Researcher: Which surface of the target, an acylphosphatase from Bacillales, does this antibody Fv cover?

Modeller: Mainly a stretch of beta sheet and its edge strand, with neighbouring loops and part of a helix. Every structure and outcome here is a model's prediction, plausible but untested by experiment.

Researcher: The target sequence is MIHQHLVVHGKVQGVGFRAYTARQAANLNIRGWVRNHPEGTVEINAAGSAEAMEAFVRAVKKGPPGSRVDLVEITSLDVPLTDQTFTIRR

The starting design, numbered sequentially along each chain, is VH: EVKLVESGGGLVKPGGSLKLSCAASGFKIRFVLISWVRQTPEKRLEWVVSIHPLGETYYLDSVKGRFTVSRDNARNILYLQMTSLRSEDTAMYFCARLTRILIPDTSTHDVWGAGTSVTVSS VL: DVLMTQTPLSLPVSLGDQASISCRSSQTLPLSEGLNLLDWFLQKPGQSPKLLIYKASNRASGVPDRFSGSGSGTDFTLKISRVEAEDLGVYYCFQNLKKPYTFGGGTKLEIK

Backbone model:
């Protein structure tokens, strides 16, 4: 089980990024949340199997149609993620 | 343009206190794992404490309960409150953004300040 | 705790020599995408440490290709193919798999 925090930079707000992320998480059995940050980034807290998290990160780097992902910053956490589902937060 | 600047070091007696500061520019400390690393007079490097973007803190056992890391995300400043100082805490204290995981890879993997000296002696 | 053991502690060289520095961890350090587990730093005299190699074998930006890292599991090596004066200083390996994150004891590269 891998638990990571992602910060996504680029043209990533107002392009359906959170909905796209939630769909990818559902398909890959990823738990956590996604939200927009007031500074224009998308912030993700996510946990899943090592293989699922690799696929999830690839999907995040690609982004939905209409987005441009310039950089993804990743920081791992040691503690278990307690969320039971993947949710969109405001 | 990316840099870290430490301050607040000095000479204190055992049992004393100091508060170190680290001003960051060129990036937001809110989004990164940021750490204090110290170098002893014997030139050993020791990781001391990190604060995660989500606020979780991780301490070296020998400083736990005596040192407290905190940050002011609005001012982009990392702090280290040190109490009950001991002679073995004598070191150069660095603020560091240690190796980042970036996709795609970039030239901004690590950032270290120049350090601030802490001497604990009677 | 993960103990990082470096050898040698001091490595005297002539300019132009090949240098090799070993780092051994007390636990396996897996190499995976999205994890950053084993790094090498150089600290030149009077300076802060600076990243040379990350994830055992990847050169940081601006690091000359005469530096190479290799290894897996518990055994890791840093090589310098032709030592130059700017390469002198203390080399540290570093693991960030498990807290406490730990550095090796350092290897001082110095002129004979």
């Amino acid at each position: 089980m891998i638990h990571q925090h992602l910060v996504v930079h680029g043209k990533v707000q107002g392009v359906g990024f959170r909905a796209y992320t939630a769909r990818q998480a559902a398909n890959l059995n990823i738990r956590g949340w996604v939200r927009n940050h007031p500074e224009g980034t998308v912030e993700i807290n996510a946990a899943g199997s090592a293989e699922a998290m690799e696929a999830f990160v690839r999907a995040v780097k690609k982004g939905p149609p209409g987005s441009r992902v310039d950089l993804v910053e990743i920081t791992s956490l040691d503690v278990p993620l307690t969320d039971q589902t993947f949710t969109i937060r405001r | 343009e990316v840099k870290l600047v430490e301050s607040g070091g000095g000479l204190v007696k055992p049992g004393g206190s100091l508060k170190l500061s680290c001003a960051a520019s060129g990036f937001k400390i809110r989004f990164v794992l940021i750490s204090w690393v110290r170098q002893t007079p014997e030139k050993r490097l020791e990781w001391v404490v990190s604060i995660h973007p989500l606020g979780e803190t991780y301490y070296l056992d020998s400083v736990k309960g005596r040192f407290t890391v905190s940050r002011d995300n609005a001012r982009n400043i990392l702090y280290l409150q040190m109490t009950s100082l001991r002679s073995e805490d004598t070191a150069m204290y660095f603020c560091a953004r240690l190796t980042r995981i970036l996709i795609p890879d970039t030239s901004t993997h690590d950032v270290w300040g120049a350090g601030t000296s802490v001497t604990v002696s009677s | 705790d993960v103990l990082m053991t470096q050898t040698p502690l001091s490595l005297p060289v002539s300019l132009g020599d090949q240098a090799s520095i070993s780092c051994r961890s007390s636990q396996t350090l897996p190499l995976s995408e999205g994890l950053n587990l084993l790094d090498w730093f150089l600290q030149k005299p009077g300076q802060s440490p600076k990243l040379l190699i990350y994830k055992a074998s990847n050169r940081a930006s601006g690091v000359p290709d005469r530096f190479s890292g290799s290894g897996s599991g518990t055994d890791f090596t840093l090589k310098i193919s032709r030592v130059e004066a700017e390469d002198l200083g203390v080399y540290y390996c570093f693991q960030n798999l498990k807290k406490p994150y730990t550095f090796g004891g350092g290897t001082k590269l110095e002129i004979k």

Heavy-chain H52 packs against target H5, T75 and L77, and heavy-chain R100 forms a salt bridge with target E73. Does H52D/R100Y improve on the start?

Modeller: No, it is a predicted step backward. D52 keeps only target L77, while Y100 trades the salt bridge for a backbone hydrogen bond with target I74. Lost packing may contribute, but the changes cannot be separated.

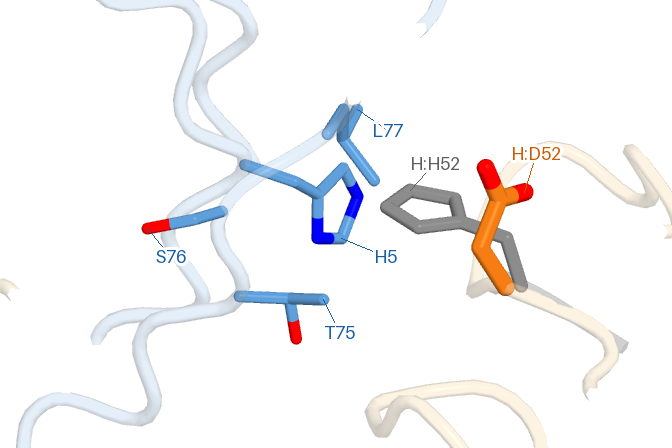
Heavy-chain H52D near target H5, T75 and L77, with the old side chain gray, the new one orange and target residues blue. Each close-up shows one of several predicted models, with close polar atoms joined by dashes; only those that persist from model to model count as bonds in the text.

Researcher: Heavy-chain I101 packs on target I74 and pairs with its backbone, while heavy-chain L102 rests on target L71 and E73. True or false: I101L/L102K weakens binding.

Modeller: True, as modelled. Both new residues merely graze the edge strand, and the backbone bond disappears. CDR-H3 probably sits less snugly against the sheet.

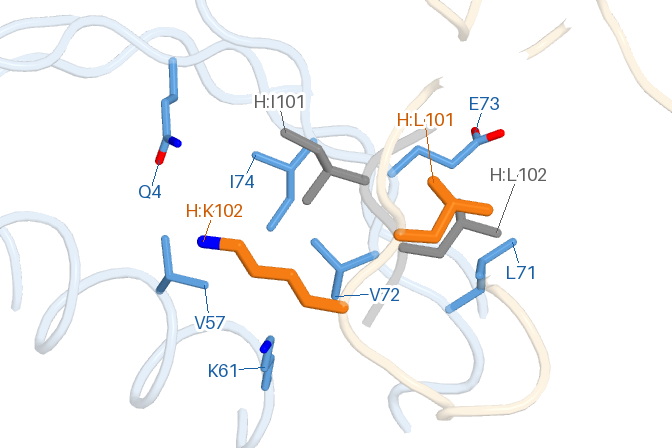
Heavy-chain I101L/L102K beside target L71, V72, E73 and I74.

Researcher: Heavy-chain F31 contacts target V7 and H37, and heavy-chain P104 contacts target L71. What does F31Y/P104L do to affinity?

Modeller: It sharply reduces predicted affinity, leaving no reliable pose. The added hydroxyl might crowd the sheet, or losing proline might loosen CDR-H3.

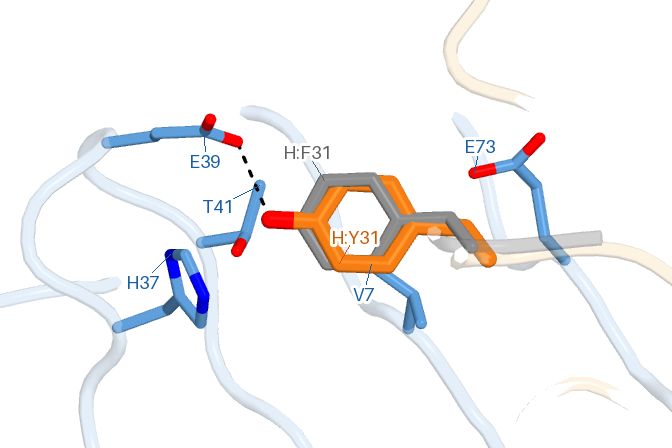
Heavy-chain F31Y near target V7, H37 and E39.

Researcher: Would you expect heavy-chain I101M, replacing the isoleucine that packs and pairs with target I74, to destabilise the complex?

Modeller: No, stability likely stays about the same. Methionine still packs on target I74, without the backbone bond. New contacts, heavy-chain I103 with target V72 and light-chain E33 with target E54, may compensate. The start remains the running best.

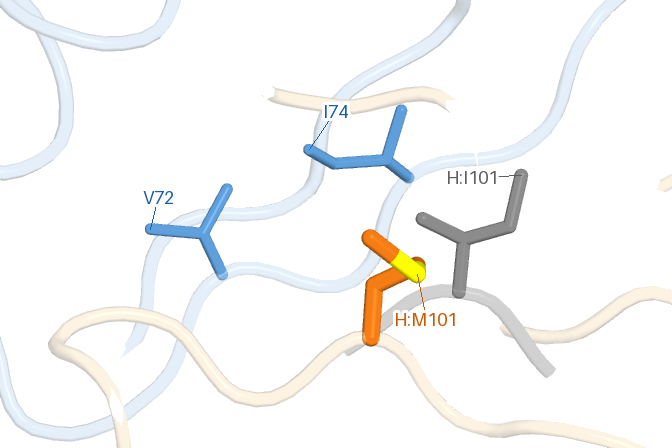
Heavy-chain I101M beside target V72 and I74.

Researcher: Heavy-chain L33 packs on target T75, and heavy-chain L102 and P104 both meet target L71. Does L33M/L102S/P104D help or hurt?

Modeller: It is predicted to hurt. M33 and S102 make only glancing contact, D104 makes none that lasts, and heavy-chain I103 loses its backbone bond to target V72. Polar replacements probably cover the greasy target L71 poorly.

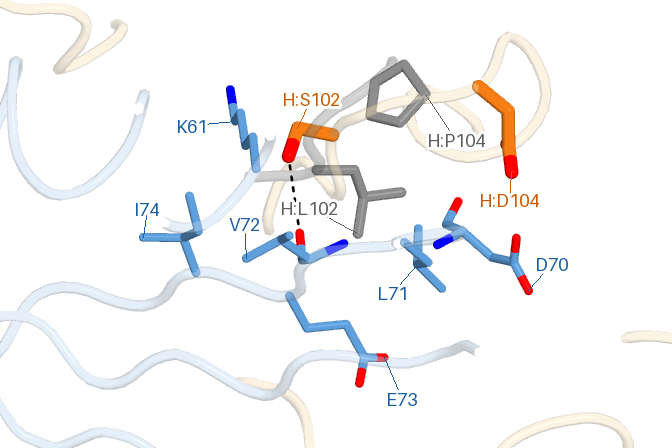
Heavy-chain L102S/P104D near target D70, L71 and V72.

Researcher: Light-chain E33 just brushes target E54. Is E33F an improvement over the running best?

Modeller: Yes, a predicted improvement, and it becomes the running best. Phenylalanine packs on target E54 and V57 in the helix. The gain could come from that packing, from removing an acid beside another acid, or both.

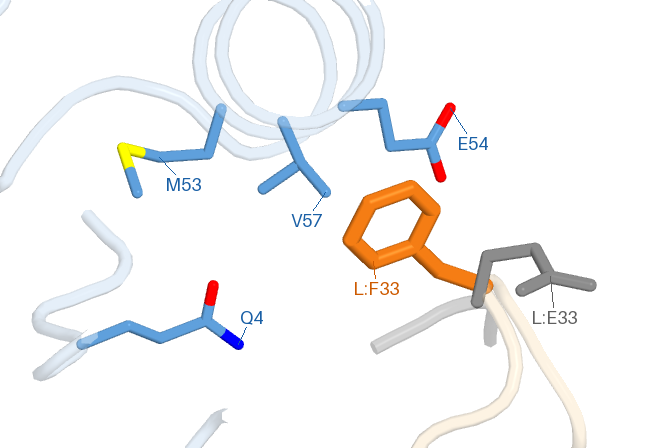
Light-chain E33F beside target M53, E54 and V57.

Researcher: Heavy-chain F31 now touches target V7, H37 and E39, and heavy-chain H52 touches target H5, T75 and L77. Heavy-chain I103 packs on target K61 and I74 and pairs with V72. True or false: F31H/H52D/I103S makes a weaker binder.

Modeller: True, it is predicted to be far weaker, with no dependable pose. All three CDRs of the heavy chain change together, so no single change can be blamed.

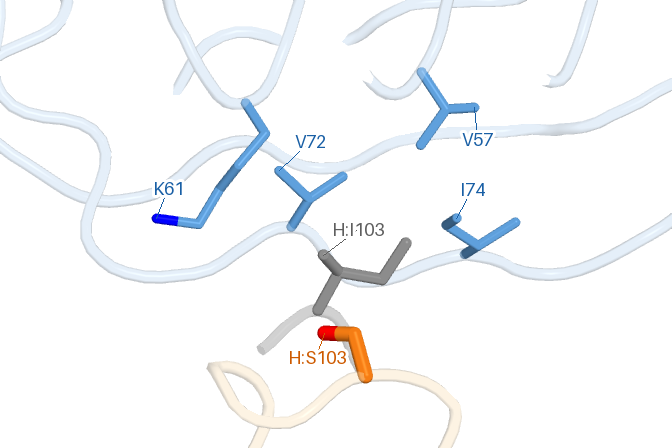
Heavy-chain I103S, laid onto the earlier design's pose, near target K61, V72 and I74.

Researcher: Heavy-chain R30 hydrogen-bonds to target H37 but lies near the like-charged R35. Heavy-chain L54 packs on target H5, W33, N45 and L77, and heavy-chain I101 on target I74. How does R30Y/L54R/I101V affect affinity?

Modeller: Predicted affinity falls steeply, and no convincing pose emerges. A long, charged arginine may fit badly where leucine met the target's rings, though that change is not isolated.

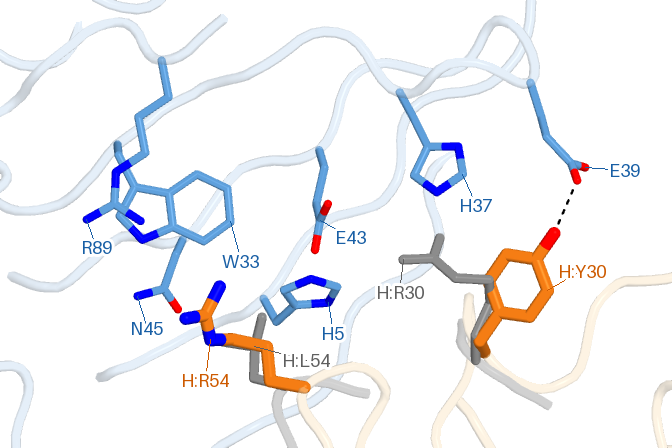
Heavy-chain R30Y/L54R near target H5, W33, H37 and E39.

Researcher: Heavy-chain R30 still sits by target H37 and R35, heavy-chain L33 on target T75, and heavy-chain R100 in its salt bridge with target E73. Would you expect R30Y/L33E/R100V to destabilise the complex?

Modeller: No, it is likely stabilised greatly, and this becomes the running best. Y30 packs on target H37 and hydrogen-bonds to E39. Heavy-chain E33 bonds through its backbone to target T75, and V100 packs on target E73. Heavy-chain F31 gains target H9 and T41, and heavy-chain V32 gains target E73, while CDR-H2 sheds some packing. Relieved repulsion and closer seating of CDR-H1 may explain it, and the salt bridge appears dispensable here.

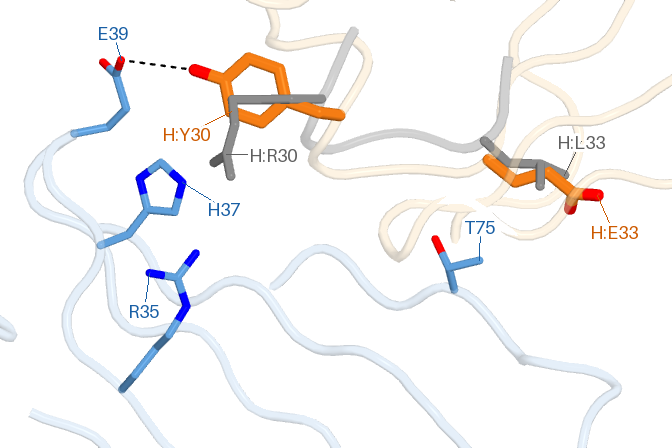
Heavy-chain R30Y/L33E near target R35, H37, E39 and T75.

Researcher: Heavy-chain I103 still packs on target K61 and I74 and pairs with V72. Does I103S alone help or hurt?

Modeller: It hurts badly in the prediction. Serine only skims target D70 and L71, and contacts vanish elsewhere, including heavy-chain L54 with target W33. Isoleucine's hydrophobic bulk probably anchors the loop between helix and edge strand.

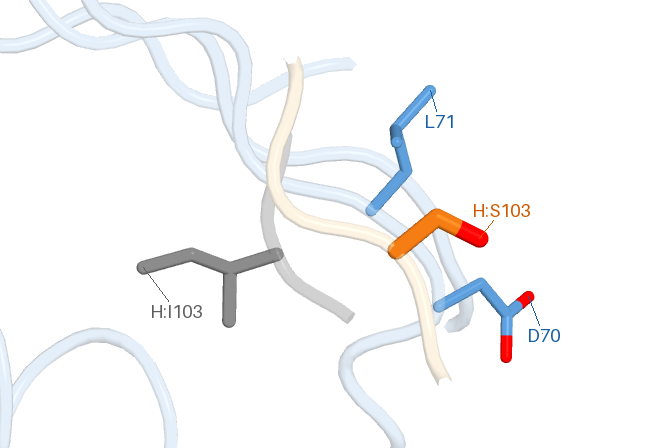
Heavy-chain I103S near target D70 and L71, with the old binder laid onto the new pose.

Researcher: Heavy-chain F31 lies across target V7, H9, H37, E39 and T41, heavy-chain V32 on target E73, and heavy-chain P104 on target L71. Does F31M/V32L/P104R improve on the running best?

Modeller: No, it is a large predicted setback, without a trustworthy pose. Trading compact or rigid residues for more flexible ones may spoil the fit.

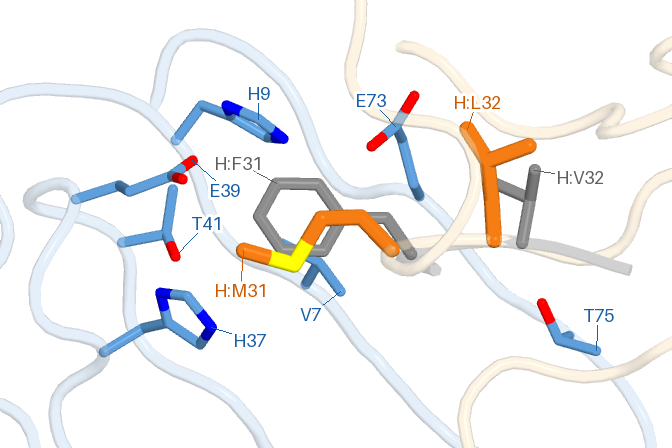
Heavy-chain F31M/V32L near target V7, H37 and E73.

Researcher: Heavy-chain E33 hydrogen-bonds through its backbone to target T75. True or false: E33Q weakens binding.

Modeller: True, predicted binding becomes much weaker. Glutamine hardly reaches target T75, and heavy-chain V100 leaves target E73. The acid may help shape the loops, but a backbone contact does not explain why this side chain matters.

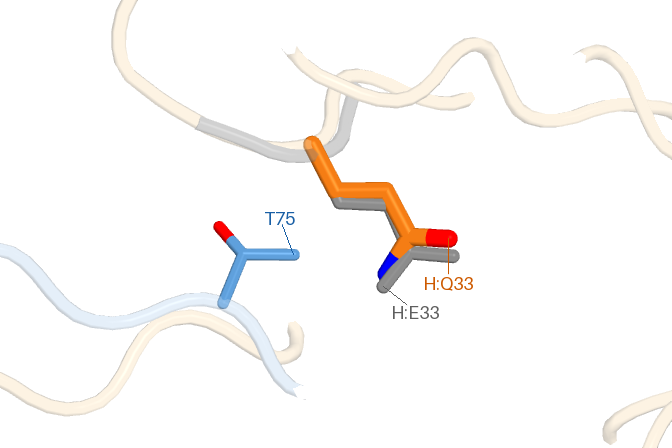
Heavy-chain E33Q beside target T75.

Researcher: Heavy-chain V32 packs on target E73, heavy-chain I103 on target K61 and I74, and light-chain F33 on target M53, E54 and V57. What does heavy-chain V32T/I103S with light-chain F33L do to affinity?

Modeller: It greatly lowers computed affinity. T32 makes only faint contact, light-chain L33 keeps just target E54, and heavy-chain Y30 loses target H37 and E39. S103 retains target K61 and the V72 backbone bond but loses I74, again suggesting that hydrophobic packing matters there.

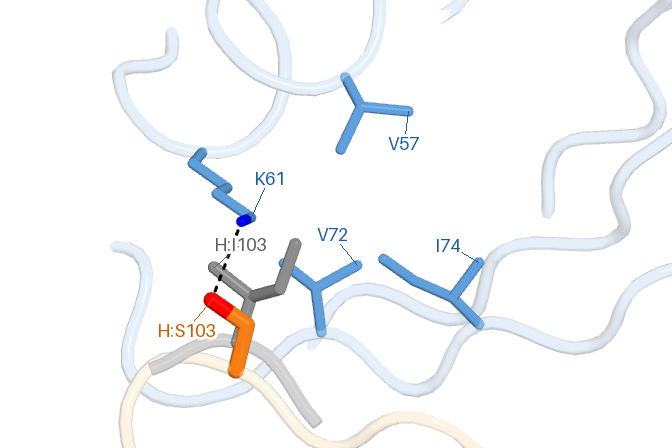
Heavy-chain I103S near target K61, V72 and I74.

Researcher: Heavy-chain E33 bonds to target T75, and heavy-chain P104 rests on target L71. Would you expect E33N/P104I to destabilise the complex?

Modeller: Yes, it is likely destabilised severely, and no pose is credible. Losing the acid could suffice, given E33Q, so the proline's share is unclear.

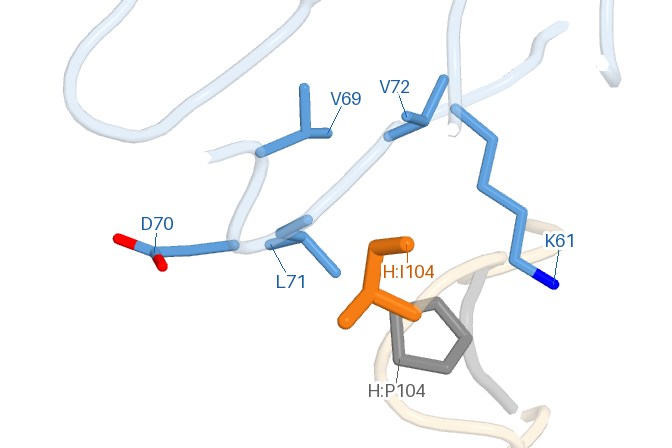
Heavy-chain P104I near target D70, L71 and V72.

Researcher: Heavy-chain F31 covers target V7, H9, H37, E39 and T41, and light-chain F33 covers target M53, E54 and V57. Does heavy-chain F31H with light-chain F33N help or hurt?

Modeller: It is predicted to help, and becomes the running best. H31 keeps target V7 and hydrogen-bonds to target E39 and E73, while N33 scarcely touches target E54. A polar ring plausibly suits those acids, so the earlier loss with F31H may reflect its companions or background. Light-chain position 33 apparently does not need aromatic packing.

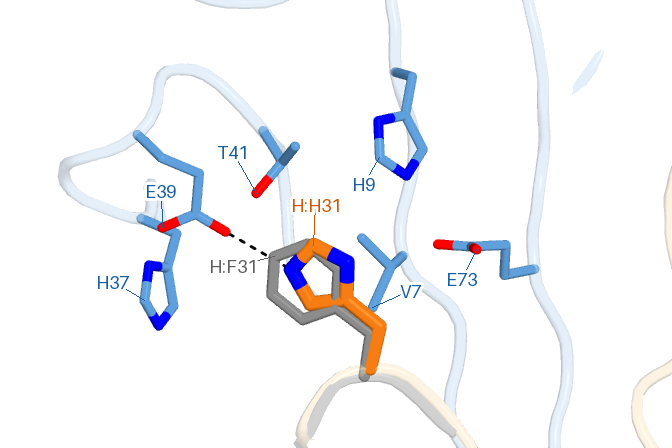
Heavy-chain F31H near target V7, E39 and E73.

Researcher: Which design is best overall?

Modeller: That one, predicted to bind far better than the start, with a confidently modelled interface. It carries heavy-chain R30Y/F31H/L33E/R100V and light-chain E33N.

Its sequence is VH: EVKLVESGGGLVKPGGSLKLSCAASGFKIYHVEISWVRQTPEKRLEWVVSIHPLGETYYLDSVKGRFTVSRDNARNILYLQMTSLRSEDTAMYFCARLTVILIPDTSTHDVWGAGTSVTVSS VL: DVLMTQTPLSLPVSLGDQASISCRSSQTLPLSNGLNLLDWFLQKPGQSPKLLIYKASNRASGVPDRFSGSGSGTDFTLKISRVEAEDLGVYYCFQNLKKPYTFGGGTKLEIK

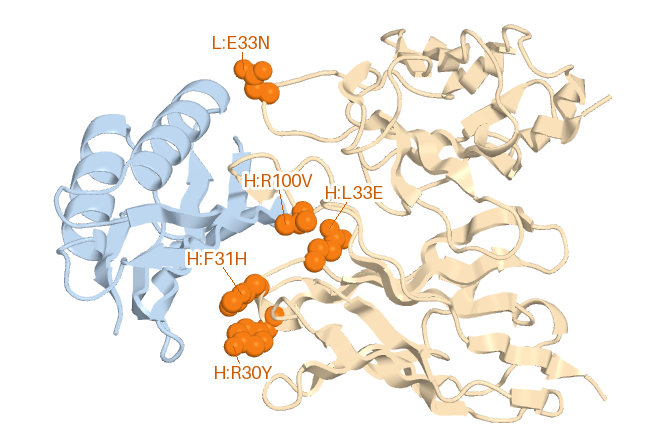
The whole final complex, with the target pale blue, the binder pale orange and side chains that differ from the start as orange spheres.

Researcher: What does this target want from a binder?

Modeller: The predictions favor a hydrophobic CDR-H3 along the edge strand, target L71 to I74. Heavy-chain I101 and I103 pair with its backbone, flanked by L102 and P104. The clearest single-change evidence supports isoleucine at heavy-chain 103 and glutamate at heavy-chain 33, while heavy-chain 101 tolerates methionine.

With less certainty, they favor heavy-chain Y30 and V100, and a hydrogen-bonding ring at heavy-chain 31 facing target E39 and E73. Heavy-chain H52, P53 and L54 cover target H5, W33, T75 and L77, and light-chain K99 forms a salt bridge with target D78. A neutral residue seems preferable at light-chain 33, beside target E54.

They argue against serine at heavy-chain 103 and amides at heavy-chain 33. Polar residues at heavy-chain 102, D52, R54 and replacements for P104 also fare poorly, though only ever alongside other changes.